Engineer: The starting design is a nanobody against an Rrf2 family transcriptional regulator from the Patescibacteria group, possibly just one domain of it.

Target: MKEILKISSKTHHAVMMVSFLAGYKAKSATPTTLISKYLKLSQRYLEQVAKQLKKAGIIESYRGSAGGYRLKKKNVSMLDIIEAIEGPIKILHCVGGACNIRHKCPSKDIWPKMQKEITKSLSKIKIV

Starting nanobody: QVQLVQSGGGLVQAGGSLRLSCAASVRNAEIYVMGWYRQAPGKQRELVADIFPTGRTNYADSGKGRFTISRDNAKNTVYLQMNRLKPEDTAVYYCHALTYGKEPFDAWGQGTQVTVSS

The two are predicted to dock like this:
């Protein structure tokens, strides 16, 4: 079977990390070592994923003996995570970008509509 | 620093129900995740269900729809309600807690036998 829509490993792990953090209400950050142990991912790799989630404002880091992370954004969707890891969704370079034949393209109206519906659907999937 | 004491279990006929309980006593650590694992003869220990302090739950497919995990945070106690039991649910059931003091640690209960007769 050919996979035409596939979530990257990094995006998958980002969803896992955000989901794990959503399970806690601790005053302090959740230690990286705890996240690593539960998710069975290396601390180094988790820090790479966390860097992108922090840049997107989804999580924040804390300093201290254990270090750690907690959720920053109150409502987190699948779209938020995908865009944090992969960048803005763009199904074709023509959608929202430069196109050499845009005014002549026989499918010019189809792709922006498809991208809008995909984006809308992903924004409705809450990771919490 | 964390001790887990289990209760419940025993022999039940297929289609019956059992409720497992596990109380934690905690010193110098915080409990993050609590749950249940099981180990049938000749098989590896496998997750049955776990539950977070917020009440978020995860269930293994084998018990989904039949088993319900719940948690009383005030008592540091986790429960597993097992309904419509099948002979393949026969196993030793272990309470588990993922804790953090100076480092993460898996705490385990003593185990309780659940036997489902046909």
């Amino acid at each position: 079977m050919k996979e035409i829509l596939k979530i990257s490993s990094k995006t998958h792990h980002a969803v896992m990390m955000v989901s794990f953090l959503a399970g806690y209400k601790a005053k302090s950050a959740t230690p990286t070592t705890l996240i690593s142990k539960y998710l069975k991912l290396s601390q180094r790799y988790l820090e790479q994923v966390a860097k992108q989630l922090k840049k997107a404002g989804i999580i924040e880091s804390y300093r201290g003996s254990a270090g750690g992370y907690r959720l920053k954004k109150k409502n987190v969707s699948m779209l938020d995570i995908i865009e944090a890891i992969e960048g803005p969704i763009k199904i074709l370079h023509c959608v929202g970008g430069a196109c050499n034949i845009r005014h002549k393209c026989p499918s010019k109206d189809i792709w922006p509509k498809m991208q809008k519906e995909i984006t809308k659907s992903l924004s409705k999937i809450k990771i919490v | 620093q964390v001790q887990l004491v289990q209760s419940g279990g025993g022999l039940v006929q297929a289609g019956g129900s059992l409720r497992l309980s596990c109380a934690a006593s905690v010193r110098n650590a915080e409990i993050y995740v609590m749950g249940w694992y099981r180990q049938a003869p000749g098989k590896q220990r496998e997750l049955v269900a776990d539950i977070f302090p917020t009440g978020r739950t995860n269930y293994a497919d084998s018990g989904k729809g039949r088993f319900t995990i719940s948690r009383d945070n005030a008592k540091n106690t986790v429960y597993l309600q097992m309904n419509r039991l099948k002979p393949e649910d026969t196993a030793v059931y272990y309470c588990h807690a993922l804790t953090y003091g100076k480092e993460p640690f898996d705490a385990w209960g003593q185990g309780t036998q659940v036997t489902v007769s046909s």

How does it sit?

Analyst: The structures and binding effects are all predictions and may be mistaken. Numbering is sequential along each chain, not an antibody scheme. The binder's CDR2 lies against the target's helical Phe20, Ala22 and Gly23 and the following loop at Tyr24 and Lys25. CDR3 covers the target's Pro31 and a helix carrying Thr33, Leu34, Lys37 and Tyr38. CDR1 reaches both regions, and the binder's Asp50 and Asn58 hydrogen-bond to Tyr38.

Engineer: The first candidate is L98F. The binder's Leu98, in CDR3, rests against the target's Leu34, Lys37 and Tyr38. Is it better, worse or equivalent?

Analyst: A far worse binder, by prediction. No reliable binding arrangement emerges. The rigid, larger ring probably cannot fit where leucine nestles against the helix.

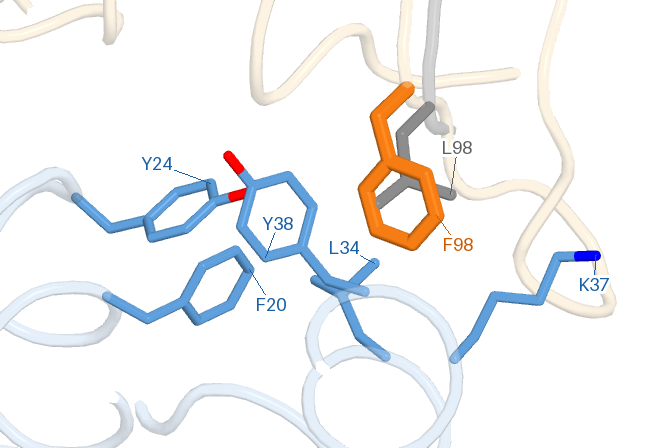
L98F near the target's Leu34, Lys37 and Tyr38, with the old side chain gray, the new one orange and target residues blue. These views use one predicted model apiece and draw its polar contacts as dashes; the discussion ignores those that don't recur across predictions.

Engineer: The binder's Arg56, in CDR2, touches the target's Ala22 and hydrogen-bonds to the Ile127 backbone. Is R56E favourable?

Analyst: No, it is predicted to be unfavourable. Glutamate keeps no lasting contact. It is shorter and cannot donate a hydrogen bond to a backbone carbonyl, which likely explains the loss.

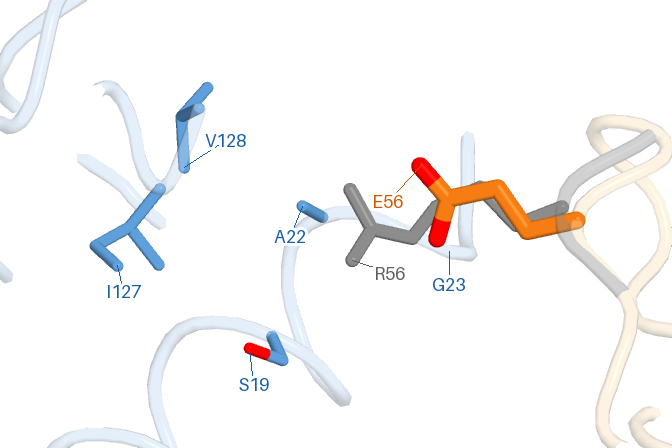
R56E near the target's Ala22 and Ile127.

Engineer: In CDR3, Tyr100 leans on the target's Pro31, and Asp106 forms a salt bridge with its Lys37. Is binding better after Y100N+D106E?

Analyst: No, it is modelled as worse. Asn100 only grazes Pro31, and Glu106 touches Lys37 without the salt bridge, despite keeping the charge. Either loss could be responsible.

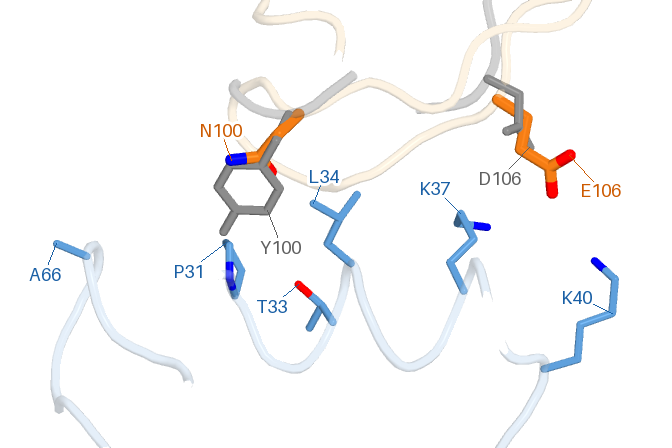
Y100N+D106E near the target's Pro31 and Lys37.

Engineer: The binder's Pro104 lies against the target's Thr33, Leu34 and Lys37, while Phe105 just brushes Lys37. Is P104R+F105R bad news?

Analyst: Yes, predicted binding suffers badly. Both arginines merely skim Lys37, though the binder's Leu98 gains the target's Phe20. Positive charges beside a lysine and the loss of proline's rigidity are both plausible causes.

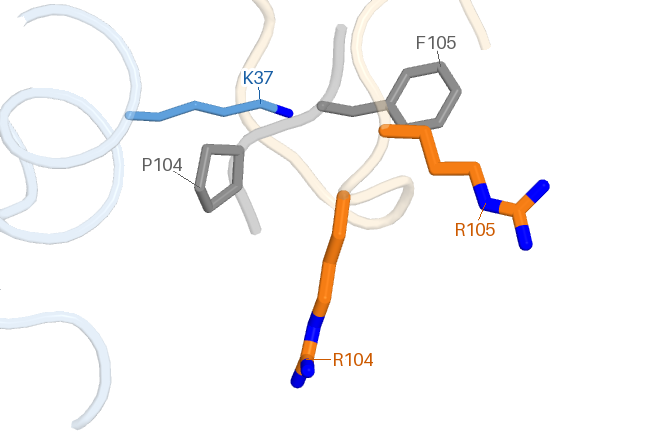
P104R+F105R near the target's Lys37, with the old binder laid onto the new pose.

Engineer: Would it bind better or worse with Y100D, replacing the ring that rests on the target's Pro31?

Analyst: Worse, according to the prediction. Aspartate hardly reaches Pro31 or Leu34, and the binder's Pro104 loses its packing on the helix. The tyrosine may both cover this nonpolar patch and steady CDR3.

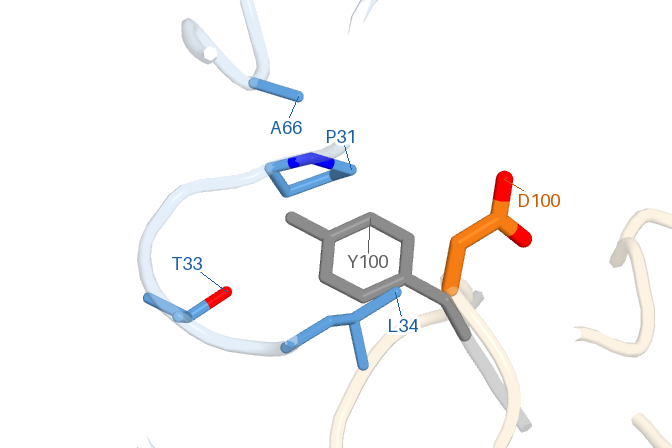
Y100D near the target's Pro31 and Leu34.

Engineer: Tyr32, in CDR1, contacts the target's Tyr24 and Leu34. Would Y32L hurt the grip?

Analyst: Yes, it is expected to weaken it. Leucine keeps both partners, but CDR2 changes: Pro53 loses Tyr24 and Thr54 loses its backbone-to-backbone bond with the target's Gly23, although Arg56 now touches Gly23. Tyrosine may help position the neighbouring loop.

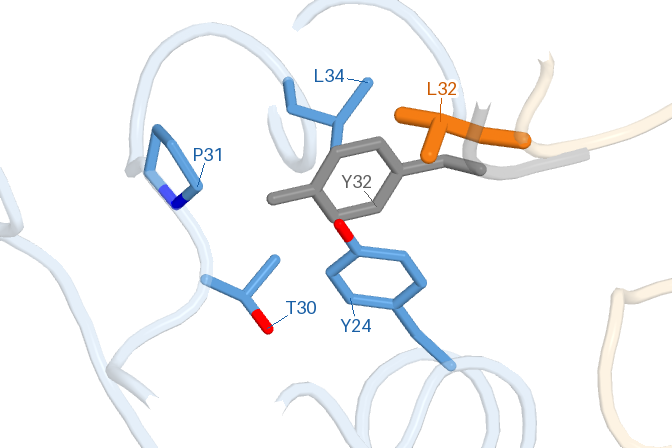
Y32L near the target's Tyr24 and Leu34.

Engineer: Glu30, also in CDR1, has no consistent target contact. How does E30V rate?

Analyst: About equivalent in predicted binding. Valine only brushes the target's Tyr24, probably too little to matter. The starting design remains the current lead.

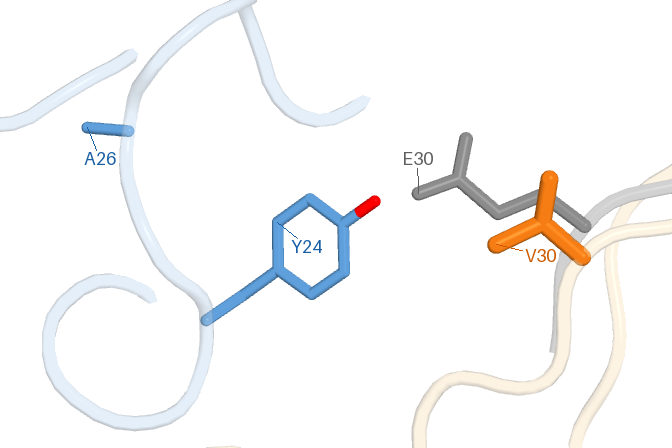
E30V near the target's Tyr24 and Ala26.

Engineer: The binder's Asp50 hydrogen-bonds to the target's Tyr38, and Leu98 meets Leu34, Lys37 and Tyr38. Is D50S+L98I favourable?

Analyst: No, it is computed to be strongly unfavourable, with no trustworthy pose. Serine may fall short of Tyr38, and isoleucine's branch near the backbone may spoil the fit. Their effects cannot be separated.

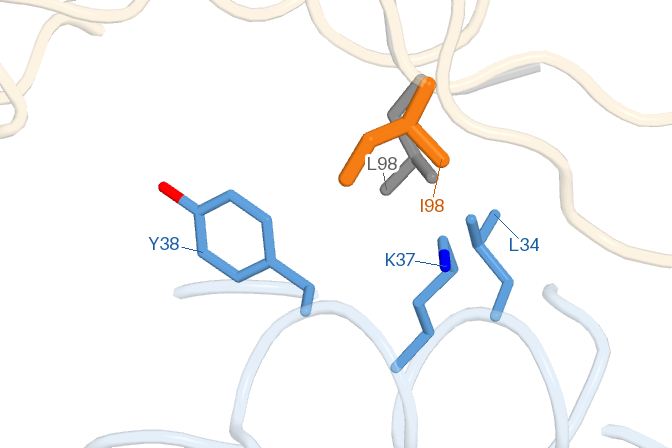
L98I near the target's Leu34, Lys37 and Tyr38.

Engineer: Thr54, in CDR2, touches the target's Gly23, Tyr24 and Lys25, and bonds to Gly23 through both backbone and side chain. Does T54G improve binding?

Analyst: No, predicted binding is worse. Only the backbone bond survives. Glycine has no side chain to pack or bond with, and may also loosen the loop.

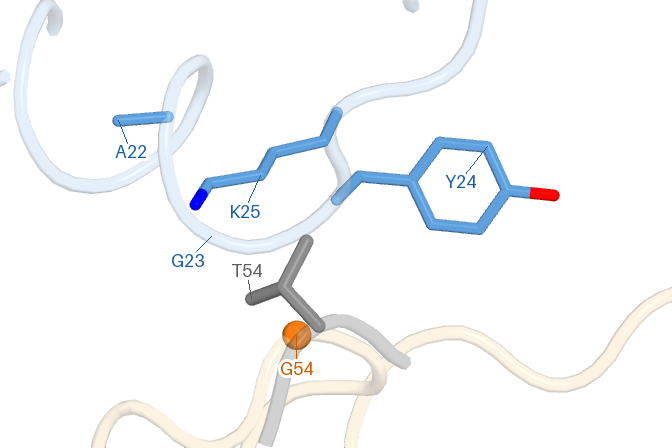
T54G near the target's Gly23, Tyr24 and Lys25.

Engineer: Next door, the binder's Pro53 sits against the target's Tyr24. Is P53Y bad news?

Analyst: No, good news: predicted binding rises, and this becomes the current lead. Tyr53 lies against Tyr24 and Lys25 and forms a backbone hydrogen bond with Gly23. The binder's Glu30 gains a salt bridge to Lys25, while Thr54 gives up Lys25 and its side-chain bond to Gly23. The gain likely comes from the broad ring and from a backbone NH, which proline lacks.

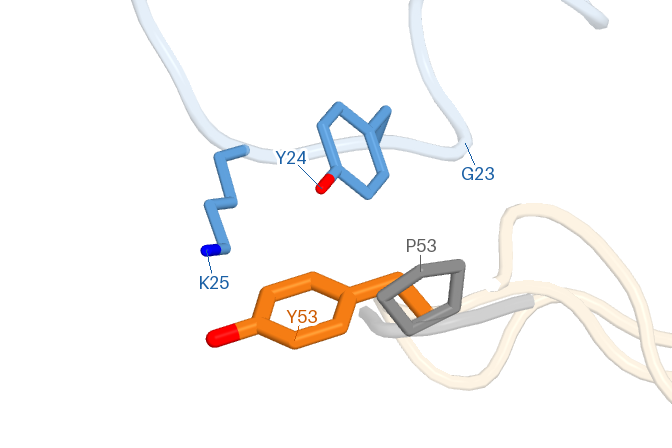
P53Y near the target's Gly23, Tyr24 and Lys25.

Engineer: In this lead, Tyr32 contacts the target's Tyr24, Thr30 and Leu34. Thr54 bonds to the Ala22 and Gly23 backbones and touches Gly23 and Tyr24. Better or worse with Y32L+T54S?

Analyst: Much worse, the prediction says, and the binder finds no convincing placement. Y32L was already unfavourable alone. Losing threonine's methyl group may add to that, but its share is unknown.

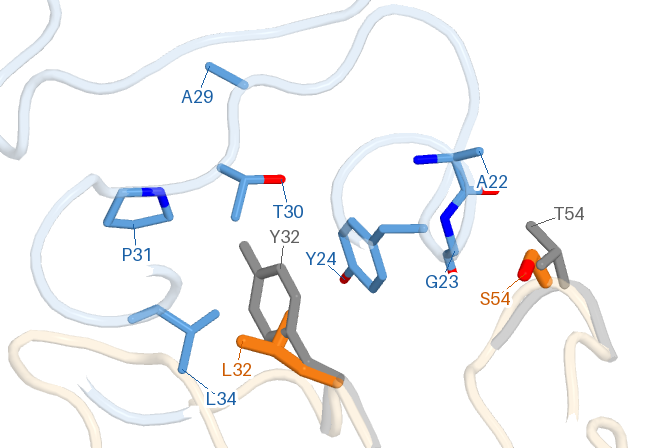
Y32L+T54S near the target's Gly23, Tyr24 and Leu34, with the variant laid onto the earlier design's pose.

Engineer: Would R56Q hurt the grip? Arg56 still touches the target's Ala22 and bonds to the Ile127 backbone.

Analyst: Yes, modelled binding weakens. Glutamine bonds to the target's Ser19 backbone instead. With no negative charge introduced this time, the result suggests that arginine's reach or positive charge matters.

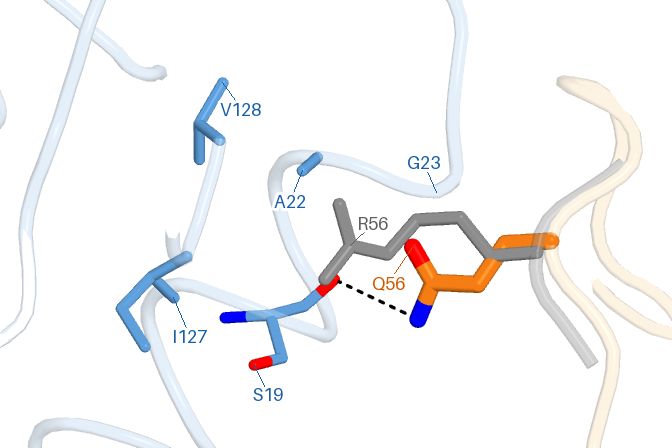
R56Q near the target's Ser19, Ala22 and Ile127.

Engineer: In CDR2, Phe52 covers the target's Phe20, Gly23 and Tyr38, and Arg56 reaches Ala22 and Ile127. What is the verdict on F52L+R56L?

Analyst: A far worse binder in the prediction, without a dependable pose. Leu56 cannot make arginine's hydrogen bond, and Leu52 offers less surface than a ring. This pair alone cannot assign the blame.

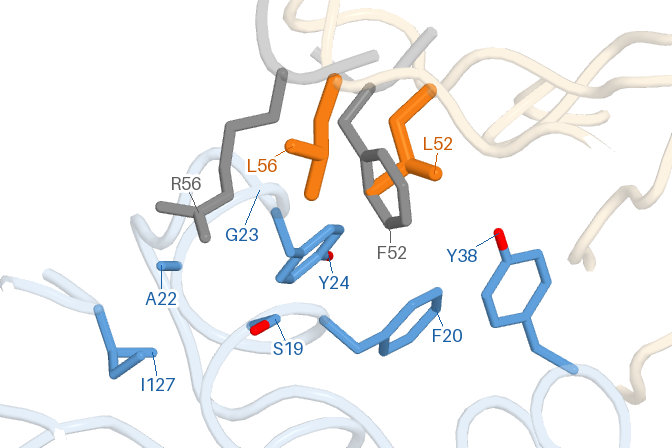
F52L+R56L near the target's Phe20, Tyr38 and Ile127.

Engineer: Y32F removes just the hydroxyl from the binder residue touching the target's Tyr24, Thr30 and Leu34. Is that favourable?

Analyst: No, it is predicted to be unfavourable. Phenylalanine keeps all those partners, and the binder's Thr54 even regains a bond to the Gly23 backbone. The hydroxyl seems to matter, but the contacts do not show why.

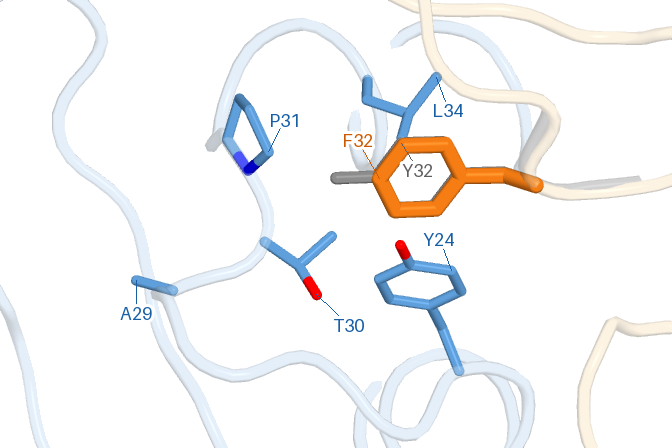
Y32F near the target's Tyr24, Thr30 and Leu34.

Engineer: Thr99, in CDR3, only grazes the target's Leu34, while Arg56 holds Ala22 and Ile127. Is binding better after R56L+T99L?

Analyst: No, it is computed to be far worse, and no credible pose appears. Losing the bond to Ile127 is one possible cause, but Leu99 could also contribute.

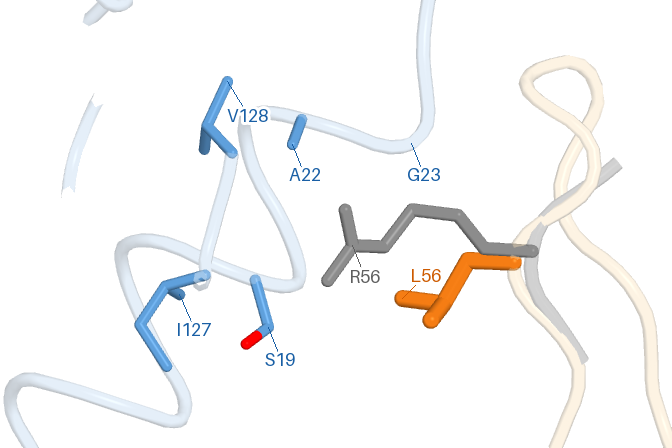
R56L near the target's Ala22 and Ile127, with the variant laid onto the earlier design's pose.

Engineer: Is T99L alone bad news, given threonine's light touch on the target's Leu34?

Analyst: Yes, predicted binding suffers severely, again with no reliable placement. This edit alone could account for the previous result. So faint a contact does not explain the loss; threonine may instead support CDR3's shape.

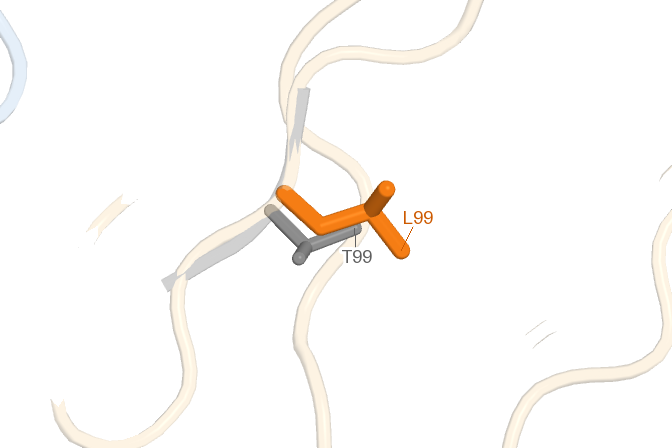
T99L, with no target residue close enough to be drawn.

Engineer: Phe52 covers the target's Phe20, Gly23 and Tyr38. Thr54 bonds to the Ala22 and Gly23 backbones and touches Gly23 and Tyr24. Would F52L+T54N bind better or worse?

Analyst: Better, by prediction, so it becomes the current lead, with Tyr53 retained. Leu52 keeps Phe20 and Gly23 but lets go of Tyr38. Asn54 keeps both hydrogen bonds and the Gly23 packing but loses Tyr24. The binder's Val33 gains Phe20, so the smaller leucine may allow a closer fit, though neither edit can be credited alone. Leucine's acceptance here also casts suspicion on R56L in the earlier F52L+R56L pair.

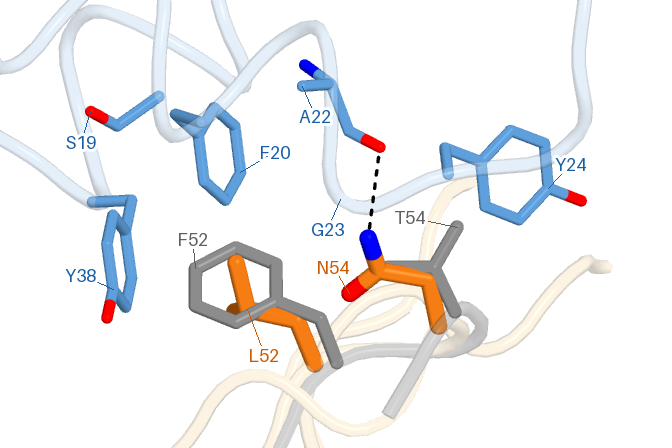
F52L+T54N near the target's Phe20, Ala22, Gly23 and Tyr38.

Engineer: Tyr53 bonds to the target's Gly23 and lies against Tyr24 and Lys25, while Pro104 rests on Thr33, Leu34 and Lys37. Would Y53P+P104A hurt the grip?

Analyst: Yes, it is expected to weaken it greatly. Pro53 keeps only Tyr24, Ala104 loses Lys37, and the binder's Tyr100 loses a contact with Leu34. Undoing the earlier gain at position 53 probably costs something, and alanine may also loosen CDR3.

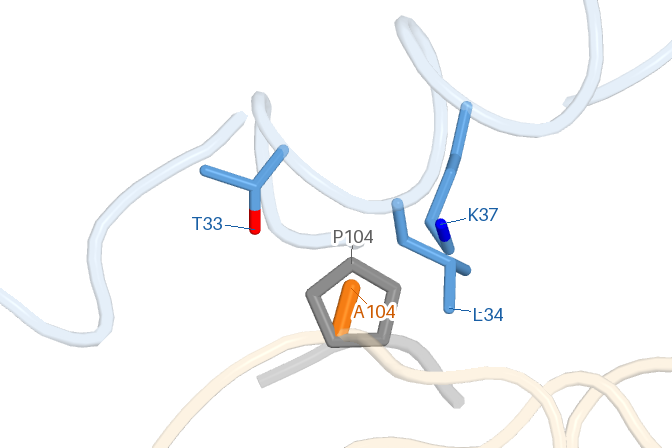
P104A near the target's Thr33, Leu34 and Lys37.

Engineer: Which design is best overall?

Analyst: The one carrying F52L+P53Y+T54N, all in CDR2. It is predicted to bind far better than the start, with moderate confidence in the modelled interface.

Final nanobody: QVQLVQSGGGLVQAGGSLRLSCAASVRNAEIYVMGWYRQAPGKQRELVADILYNGRTNYADSGKGRFTISRDNAKNTVYLQMNRLKPEDTAVYYCHALTYGKEPFDAWGQGTQVTVSS

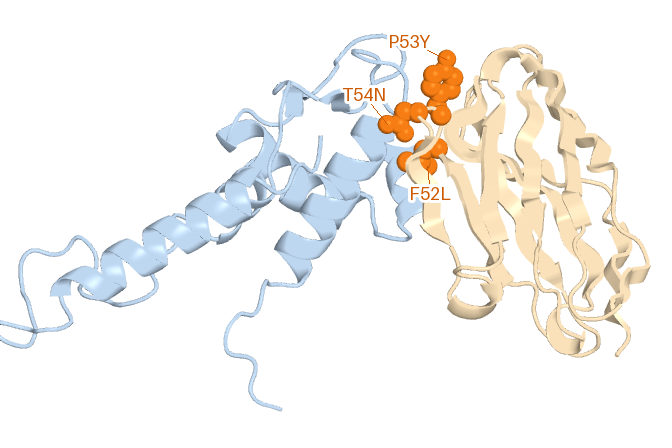
The final complex, with the target pale blue, the binder pale orange and side chains that differ from the start as orange spheres.

Engineer: What does this target want from a binder?

Analyst: The predictions favour a CDR2 that hydrogen-bonds to the target's exposed backbone. Tyr53 supplies a backbone bond to Gly23 and a ring against Tyr24 and Lys25. Leu52 and Asn54 are favoured as a pair, one nonpolar against Phe20, the other polar beside Ala22 and Gly23. Position 56 prefers arginine, a long donor that reaches Ile127.

Around the target's Leu34, they favour closely fitting side chains: the binder's Leu98, Pro104, and tyrosines at 32 and 100. The best design also retains Asp50 and Asn58 bonding to the target's Tyr38, and Asp106 paired with Lys37, though none was tested alone.

The predictions argue against proline at 53, glycine at 54, shorter side chains at 56, phenylalanine at 98, small polar residues at 100, and arginines together at 104 and 105. They also favour keeping Tyr32's hydroxyl and Thr99, even though their target contacts give little hint of why.